Scientist: The target is the UPF0102 protein CMJ74_08295 from an unclassified Planctomycetaceae bacterium, and the binder is an antibody Fv. Where do they meet?

Target sequence: MQWSWRRFFSSTRTLGQRGEAVAARFLRKKGYRIVARSHRSALGELDLVAVDPRDRRGPTLVFVEVKTRSGHSLGFPEEAVGQKKQLKLGRLALQYLIRYQLSETPSRFDVVAVLWPGDSGKPAVTHFEDAFDWPVDIS

Starting Fv: VH: EVQLQQSGAELARPGASVKLSCKASGYTFTDGAIQWVKQRPGQGLEWIGAILTGDGDTRYIQNFKGKATLTADKSSSTAYMQLSSLASEDSAVYYCARTPLNTRSKALAYWGQGTSVTVSS VL: DIVMTQSPASLSMAIGEKVTIRCITSTDIEDLLNWYQQKPGEPPKLLISEAITLQPGVPSRFSSSGYGTDFVFTIENMLSEDVADYYCLQSKKLPYTFGGGTKLEIK

Predicted structure:
Amino acid sequence: MQWSWRRFFSSTRTLGQRGEAVAARFLRKKGYRIVARSHRSALGELDLVAVDPRDRRGPTLVFVEVKTRSGHSLGFPEEAVGQKKQLKLGRLALQYLIRYQLSETPSRFDVVAVLWPGDSGKPAVTHFEDAFDWPVDIS
Amino acid sequence: EVQLQQSGAELARPGASVKLSCKASGYTFTDGAIQWVKQRPGQGLEWIGAILTGDGDTRYIQNFKGKATLTADKSSSTAYMQLSSLASEDSAVYYCARTPLNTRSKALAYWGQGTSVTVSS
Amino acid sequence: DIVMTQSPASLSMAIGEKVTIRCITSTDIEDLLNWYQQKPGEPPKLLISEAITLQPGVPSRFSSSGYGTDFVFTIENMLSEDVADYYCLQSKKLPYTFGGGTKLEIK
């Protein structure tokens, strides 16, 4: 279906987009700088790209996967990202680093989980730093 | 790199029309929108309207309905704005700006250099 | 249409001082507020999108915060190169609307 005015210029947000906005504000309050949101390429989308200025390696690029849920989830804090998704995120991150000539900058992968428990409107946010390593066989 | 090259300065008489151009390069012209902005000397920015370059759909702020007409030519990757029935208040710099198809912010991220229009009475 | 109230209209600051500019919207725009810098003779330049997202190449002394209707733009440690006009833009609902602008000068 082709894009129309209502679809292209609509700013109505999905639950996932709302979760991304919450995650971005959360990281900003932690002192991170947000440098990209919903960064898209032919390979897919990076949810957030941030800079952690206080990482022990100095200012560090952080590729953030945002997991959003609603309702009364019983799950433990979910940091796990499946191997297939980790490979995809690794390829996206590498493409980002090459495009912006940042291959020498320290980088890592984080997960932010956002849970809306109900009508209170107050989400619970859990941040998993270094949630997974760079995939070994990325090309 | 994304570039928007706008046409040169226009000098017009009251009541005339001018057609400003905005030639795009460095991206797929039909992916997204071209938006137009007016700035009178020493004044702020005023949004005029936008065109979806893929299908030609347009939207205008009320003040520019009937004043501005937005079109696009896919074969030359060029957007146009025609200003009709020119009056002294139409003397301004006019900018075009690109909004990519898949941005959530819809921000005017890439700007042309502006075209000055002077209407002399 | 969404009314954007930007303040102050002009501001004189010394080098090294903190600059604060506010933008208040007539309706809730979530975080769909963008900040532009414009130097004389140049087009506007996007500095910050979606309230907090710093654009590539923009120095980290620039920042912004806010959600809903009340937004704040900040320059830490003002430099002479920051002399410009600054505008907020809401991109929540058509027609998009700019704030009235803030002229920033050296004291």
């Amino acid at each position: 279906m082709q894009w129309s005015w209502r679809r292209f210029f609509s700013s109505t947000r999905t639950l996932g987009q709302r979760g991304e906005a919450v995650a971005a504000r959360f990281l900003r309050k932690k002192g991170y700088r947000i440098v990209a949101r919903s960064h898209r390429s032919a390979l897919g989308e990076l949810d957030l790209v941030a800079v952690d200025p206080r990482d022990r390696r100095g200012p560090t690029l952080v590729f953030v996967e945002v997991k959003t849920r609603s309702g009364h989830s019983l799950g433990f804090p979910e940091e796990a990202v499946g191997q297939k998704k980790q490979l995809k995120l690794g390829r996206l991150a590498l493409q980002y680093l090459i495009r912006y000539q940042l291959s020498e900058t320290p980088s890592r992968f984080d997960v932010v989980a956002v849970l809306w428990p109900g009508d209170s409107g107050k989400p619970a946010v859990t941040h998993f730093e270094d949630a997974f390593d760079w995939p070994v066989d990325i090309s | 790199e994304v570039q928007l090259q706008q046409s040169g300065a226009e000098l017009a008489r009251p009541g005339a029309s001018v057609k400003l151009s905005c030639k795009a390069s460095g991206y797929t012209f039909t992916d997204g929108a071209i938006q137009w902005v007016k700035q009178r000397p020493g004044q702020g920015l005023e949004w005029i309207g936008a065109i979806l370059t893929g299908d030609g759909d347009t939207r205008y702020i009320q003040n520019f309905k009937g004043k501005a007409t937005l079109t696009a030519d896919k074969s030359s990757s060029t957007a146009y704005m025609q200003l009709s029935s020119l009056a002294s208040e139409d003397s301004a710099v006019y900018y075009c700006a690109r909004t990519p198809l898949n941005t959530r912010s819809k921000a005017l991220a890439y700007w042309g250099q502006g075209t000055s229009v002077t209407v002399s009475s | 249409d969404i009314v954007m109230t930007q303040s102050p209209a002009s501001l004189s600051m010394a080098i090294g001082e903190k600059v604060t500019i506010r933008c208040i919207t007539s309706t809730d725009i979530e975080d769909l507020l963008n900040w532009y810098q414009q130097k004389p003779g140049e087009p506007p330049k996007l500095l910050i999108s979606e309230a907090i997202t710093l654009q590539p190449g923009v120095p980290s002394r620039f920042s912004s915060s806010g959600y809903g209707t009340d937004f704040v733009f900040t320059i830490e440690n003002m430099l002479s190169e920051d002399v410009a006009d600054y505008y907020c833009l809401q991109s929540k609902k058509l027609p998009y609307t700019f704030g009235g602008g803030t002229k920033l000068e050296i004291k």

Colleague: The site includes the target's aromatic Trp5, Phe8 and Phe9, its arginine-rich surface around Arg13, Arg37 and Arg40, and a strand containing Arg33 and Ile34. Numbering runs sequentially along each chain. All structures and outcomes here are computed predictions, and none comes from an assay.

Scientist: Light-chain Leu94, in CDR-L3, rests against the target's Trp5 and Phe9. What does L94K do?

Colleague: It ranks worse than the starting design, which remains the parent, our best so far. No reliable pose emerges, but a charged amine probably fits poorly where leucine meets those rings.

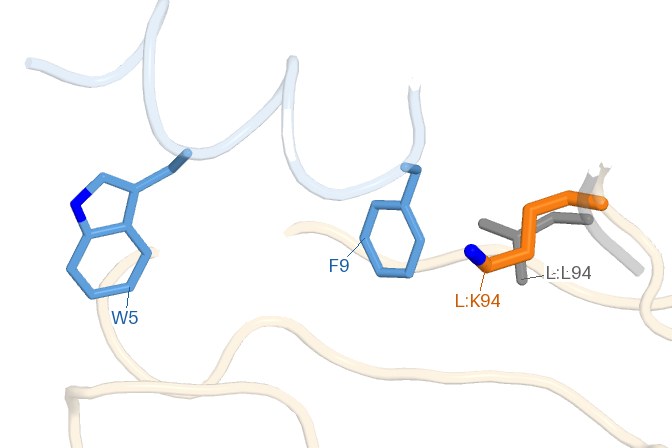
Light-chain L94K beside Trp5 and Phe9, with the old side chain gray, the new one orange and target residues blue. These views use one predicted model apiece and draw its polar contacts as dashes; the discussion ignores those that don't recur across predictions.

Scientist: Light-chain Asp31, in CDR-L1, forms salt bridges with the target's Arg13 and Arg37. What about D31E?

Colleague: It is predicted to be tolerated, with no gain, so the parent stays. Glutamate keeps both bridges, though light-chain Glu50 loses a backbone hydrogen bond to Arg37. The charge seems to matter more than the length.

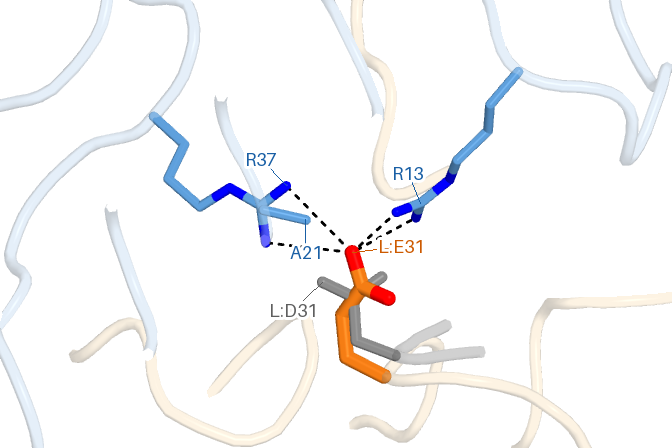
Light-chain D31E with target Arg13, Ala21 and Arg37.

Scientist: Next door, light-chain Glu30 lies against the target's Arg13. And E30D?

Colleague: This variant scores below the parent and is dropped. Its pose is uncertain. Since the charge is unchanged, the shorter side chain may simply lack the reach.

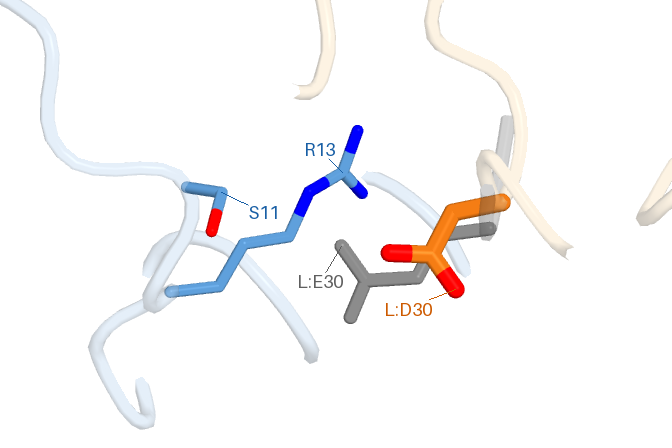
Light-chain E30D with target Ser11 and Arg13.

Scientist: Light-chain Leu54, in CDR-L2, makes a backbone-to-backbone hydrogen bond with the target's Ile34. How does L54F fare?

Colleague: The modelled interface improves, and this becomes the parent. The bond survives, the ring lies against the target's Arg33, and light-chain Val58 gains a backbone hydrogen bond to that arginine, while light-chain Ser60 loses touch with it. Some heavy-chain contacts shift too. An aromatic face suits arginine, which plausibly explains the gain.

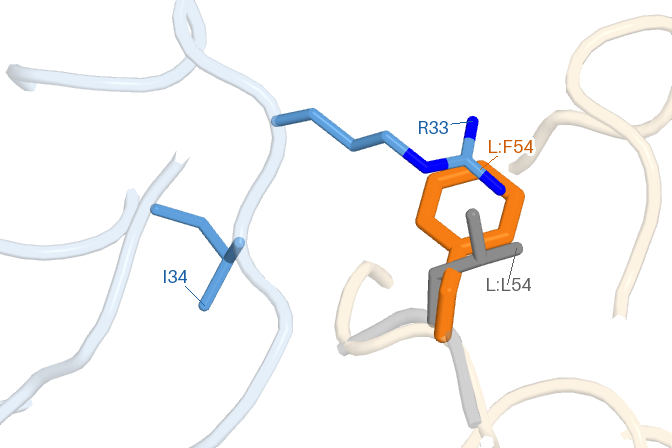
Light-chain L54F with target Arg33 and Ile34.

Scientist: What if light-chain Asp31, paired with the target's Arg13 and Arg37, undergoes D31Y?

Colleague: It ranks far worse and is discarded. There is no dependable pose to inspect, but neutral, bulky tyrosine cannot form the salt bridges that aspartate and glutamate both provide.

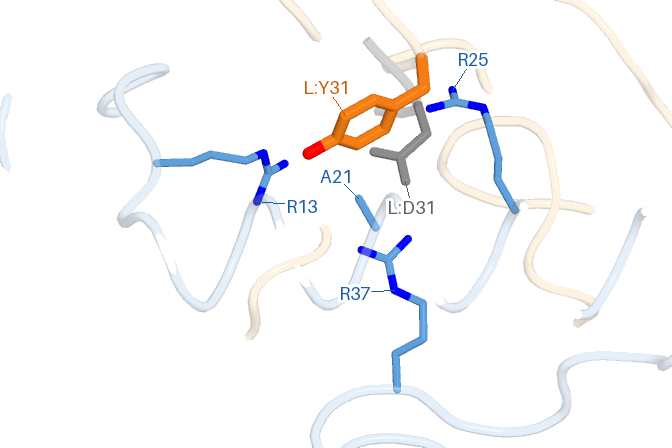
Light-chain D31Y with target Arg13, Ala21, Arg25 and Arg37.

Scientist: Heavy-chain Arg104, in CDR-H3, touches the target's Gln17 and forms a salt bridge with Glu20, close to Arg13 and Arg37. What happens with R104N?

Colleague: The substitution is predicted to be advantageous and is carried forward. Asparagine hydrogen-bonds to the target's Gln17, Ser38 and Arg40. Those bonds, together with relief from repulsion among the arginines, likely outweigh the lost salt bridge.

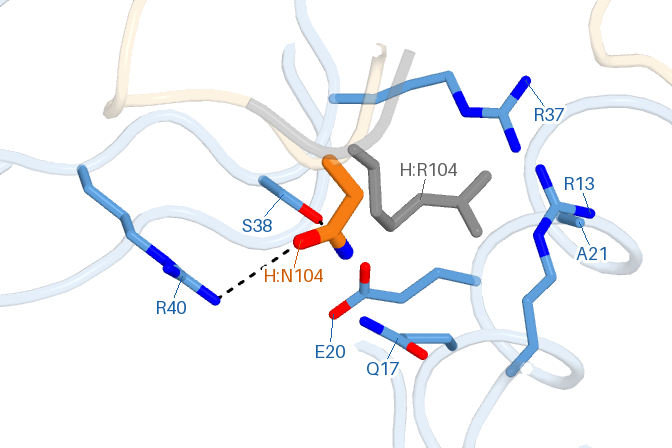
Heavy-chain R104N among target Arg13, Gln17, Glu20, Arg37, Ser38 and Arg40.

Scientist: Heavy-chain Gly54, in CDR-H2, has no stable contact with the target. What does G54A bring?

Colleague: It scores level with the parent and is not kept. The methyl group reaches the target's Trp5, while light-chain Ile52 loses contact with Arg25. So small an addition apparently counts for little.

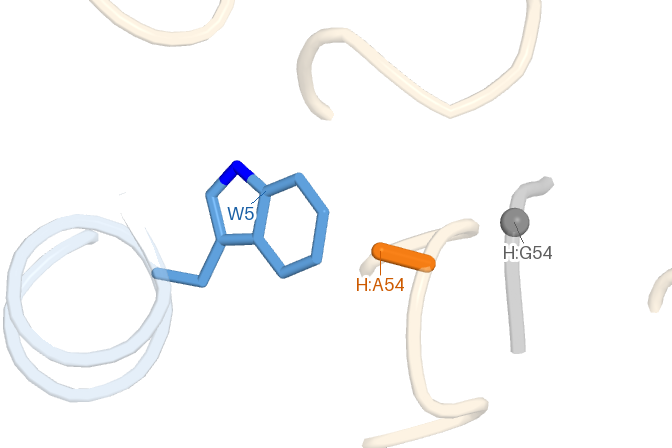
Heavy-chain G54A near target Trp5.

Scientist: Heavy-chain Tyr110, in CDR-H3, also lacks a lasting contact. How about Y110F?

Colleague: The ranking hardly moves, and the parent stands. Phenylalanine makes no consistent contact either, so the hydroxyl seems dispensable.

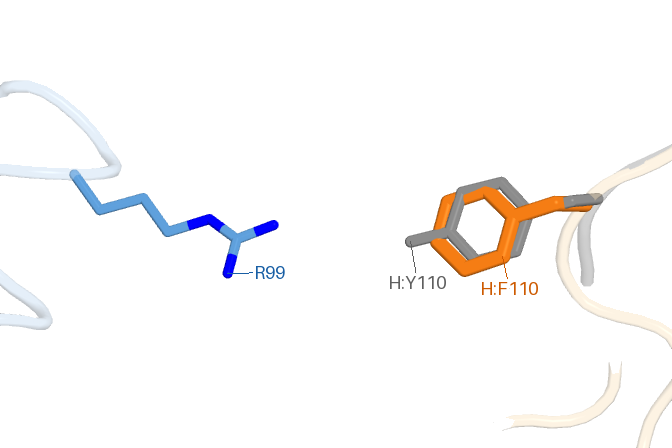
Heavy-chain Y110F with target Arg99.

Scientist: Heavy-chain Asn102, in CDR-H3, sits against the target's Arg40, and their backbones share a hydrogen bond. What follows from N102S?

Colleague: It is predicted to be tolerated but is not adopted. Serine still touches Arg40, though the hydrogen bond disappears. The contacts don't explain why that costs so little.

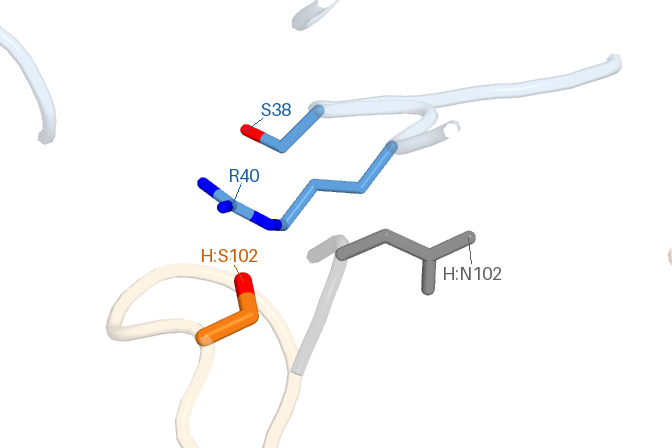
Heavy-chain N102S with target Ser38 and Arg40, the old binder laid onto the new pose.

Scientist: Heavy-chain Thr30, in CDR-H1, doesn't regularly meet the target. What about T30Y?

Colleague: The variant ranks alongside the parent, which we keep. Tyrosine only grazes the target's Trp5, probably too lightly to help. Meanwhile heavy-chain Arg59 loses contact with Trp5, and light-chain Ile52 with Arg25.

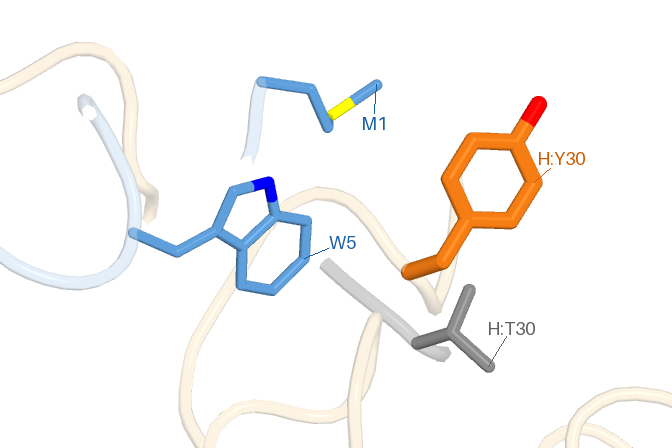
Heavy-chain T30Y with target Met1 and Trp5.

Scientist: With heavy-chain Asn104 now present, light-chain Asp31 still bridges the target's Arg13 and Arg37. How does D31Y do in this setting?

Colleague: The modelled interface again deteriorates sharply, so aspartate stays. No trustworthy pose is found. Removing a nearby positive charge from the binder apparently leaves the need for this acid intact.

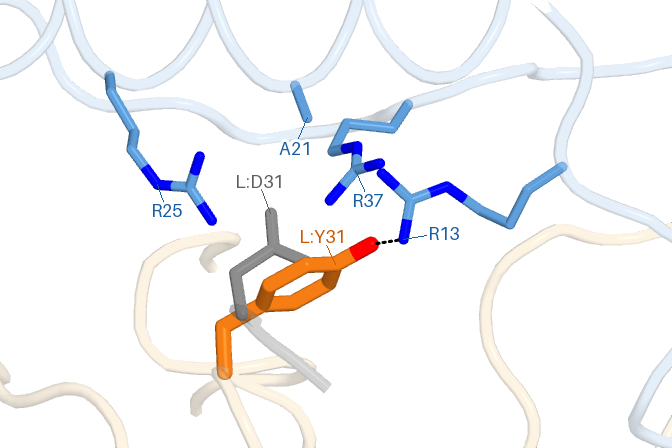
Light-chain D31Y with target Arg13, Ala21, Arg25 and Arg37.

Scientist: Light-chain Ile52, in CDR-L2, nestles among the target's Ala24, Arg25, Arg28 and Ile34. What does I52E do?

Colleague: It is predicted to be severely damaging and is rejected. Glutamate forms a salt bridge with Arg28 but loses the other three partners, and light-chain Glu50 loses its bridge to the target's Arg13. This spot probably needs nonpolar packing, despite the arginines around it.

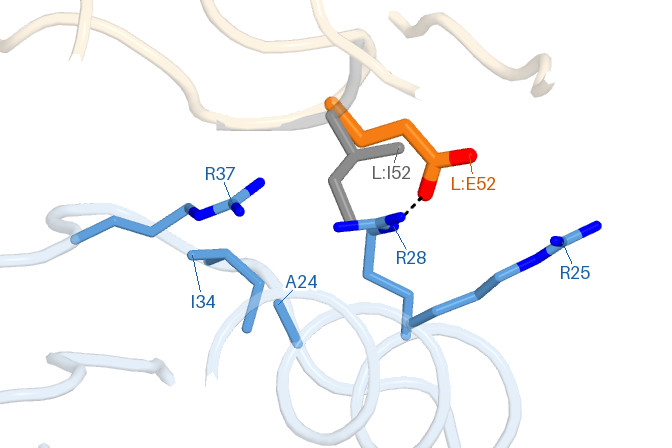
Light-chain I52E with target Ala24, Arg25, Arg28, Ile34 and Arg37.

Scientist: Heavy-chain Ala33, in CDR-H1, touches the target's Phe8. And A33P?

Colleague: It scores above the parent and replaces it. Proline contacts both Phe8 and Phe9. Heavy-chain Ala50 and Asp57 gain interactions with the target's Trp5, and light-chain Lys92 with Ser11, although heavy-chain Leu52 leaves both phenylalanines and Thr99 leaves Phe8. The compact, rigid ring may fit this aromatic patch more snugly.

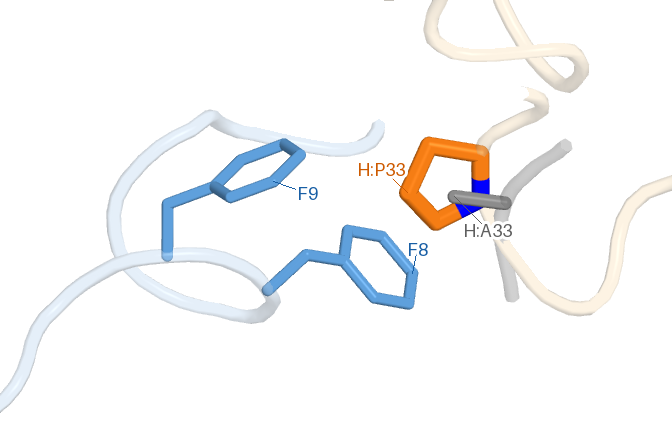
Heavy-chain A33P against target Phe8 and Phe9.

Scientist: In this parent, heavy-chain Gly54 just brushes the target's Trp3. What does G54A do now?

Colleague: The modelled interface is about as good as before, so glycine stays. Alanine holds no stable contact, suggesting that this position is peripheral.

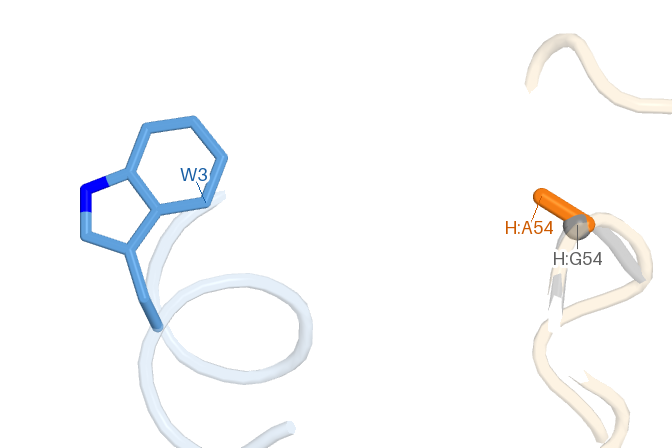
Heavy-chain G54A with target Trp3.

Scientist: Light-chain Leu94 still lies against the target's Trp5 and Phe9. How does L94T compare?

Colleague: It is predicted to be tolerated, without displacing the parent. Threonine keeps both contacts. Elsewhere there are trades: heavy-chain Asp57 loses the target's Trp5, for example, while light-chain Leu32 gains Arg13. Given the lysine result, a smaller neutral residue seems easier to accommodate than a long charged one.

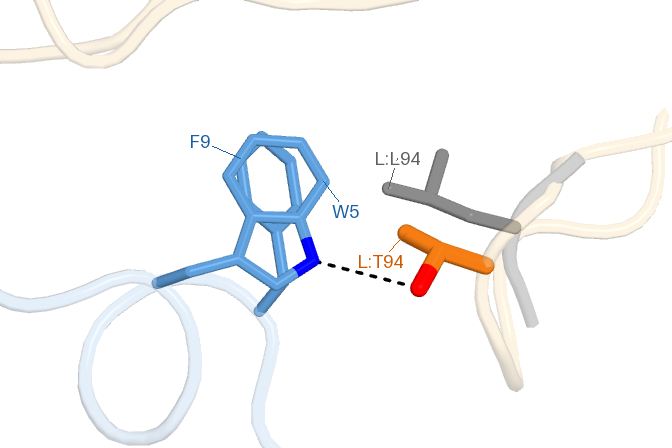
Light-chain L94T with target Trp5 and Phe9.

Scientist: Light-chain Phe54 rests on the target's Arg33 and keeps the backbone bond to Ile34. What about F54Y?

Colleague: The two score about equally, and phenylalanine is retained. Tyrosine preserves both interactions, though light-chain Val58 loses its bond to Arg33 and heavy-chain Asn104 gains contact with the target's Ser38. The ring appears to be what counts.

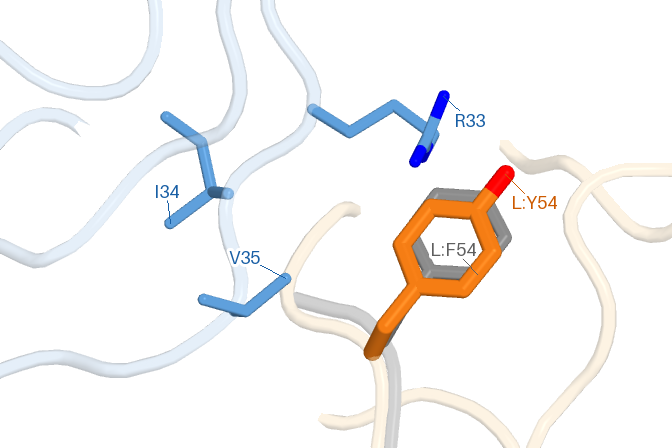
Light-chain F54Y with target Arg33, Ile34 and Val35.

Scientist: Heavy-chain Thr58, in CDR-H2, makes only glancing contact with the target's Trp5. What comes of T58I?

Colleague: It ranks neither better nor worse and is left out. Isoleucine's contact is just as faint, so its extra nonpolar surface probably goes unused. Heavy-chain Ala50 loses contact with Trp5, and Asp57 loses its hydrogen bond there.

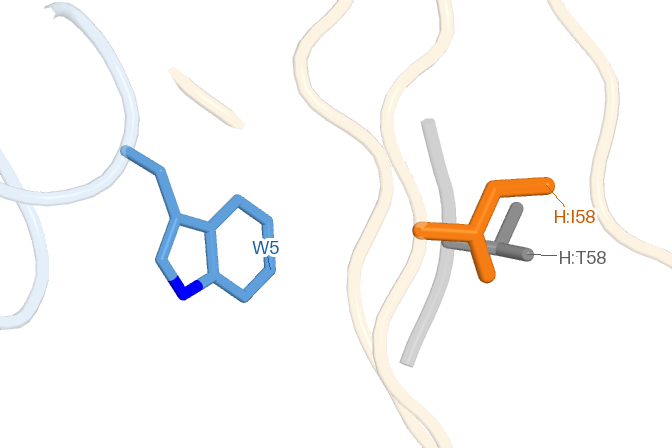
Heavy-chain T58I near target Trp5.

Scientist: Which design is best overall?

Colleague: The one combining light-chain L54F with heavy-chain R104N and A33P. It ranks far better than the start, and its interface is predicted with confidence.

Final Fv: VH: EVQLQQSGAELARPGASVKLSCKASGYTFTDGPIQWVKQRPGQGLEWIGAILTGDGDTRYIQNFKGKATLTADKSSSTAYMQLSSLASEDSAVYYCARTPLNTNSKALAYWGQGTSVTVSS VL: DIVMTQSPASLSMAIGEKVTIRCITSTDIEDLLNWYQQKPGEPPKLLISEAITFQPGVPSRFSSSGYGTDFVFTIENMLSEDVADYYCLQSKKLPYTFGGGTKLEIK

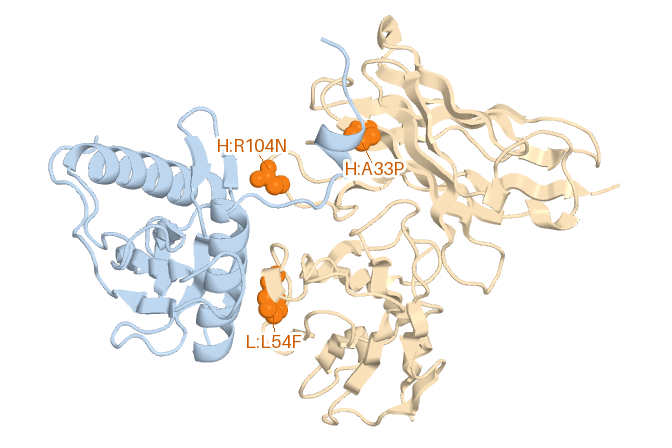
The whole final complex, with the target pale blue, the binder pale orange and side chains that differ from the start as orange spheres.

Scientist: So what does this target want from a binder?

Colleague: Around its Trp5, Phe8 and Phe9, the predictions favor close packing: proline at heavy-chain 33 and leucine or threonine at light-chain 94, supported by heavy-chain Leu52 and Asp57 and light-chain Tyr96.

By its Arg13 and Arg37, they favor either acid at light-chain 31, glutamate over aspartate at light-chain 30, and neutral asparagine at heavy-chain 104. In the final model, that asparagine and the backbone of heavy-chain 101 to 103 hydrogen-bond to the target's Arg40.

Along its strand, they favor nonpolar isoleucine at light-chain 52 against Ile34 and the neighboring helix, plus an aromatic ring at light-chain 54 against Arg33.

They disfavor tyrosine at light-chain 31, arginine at heavy-chain 104, and charge in the packing sites, as with lysine at light-chain 94 or glutamate at light-chain 52. Even on this arginine-rich surface, an added salt bridge is not expected to make up for lost packing at that isoleucine.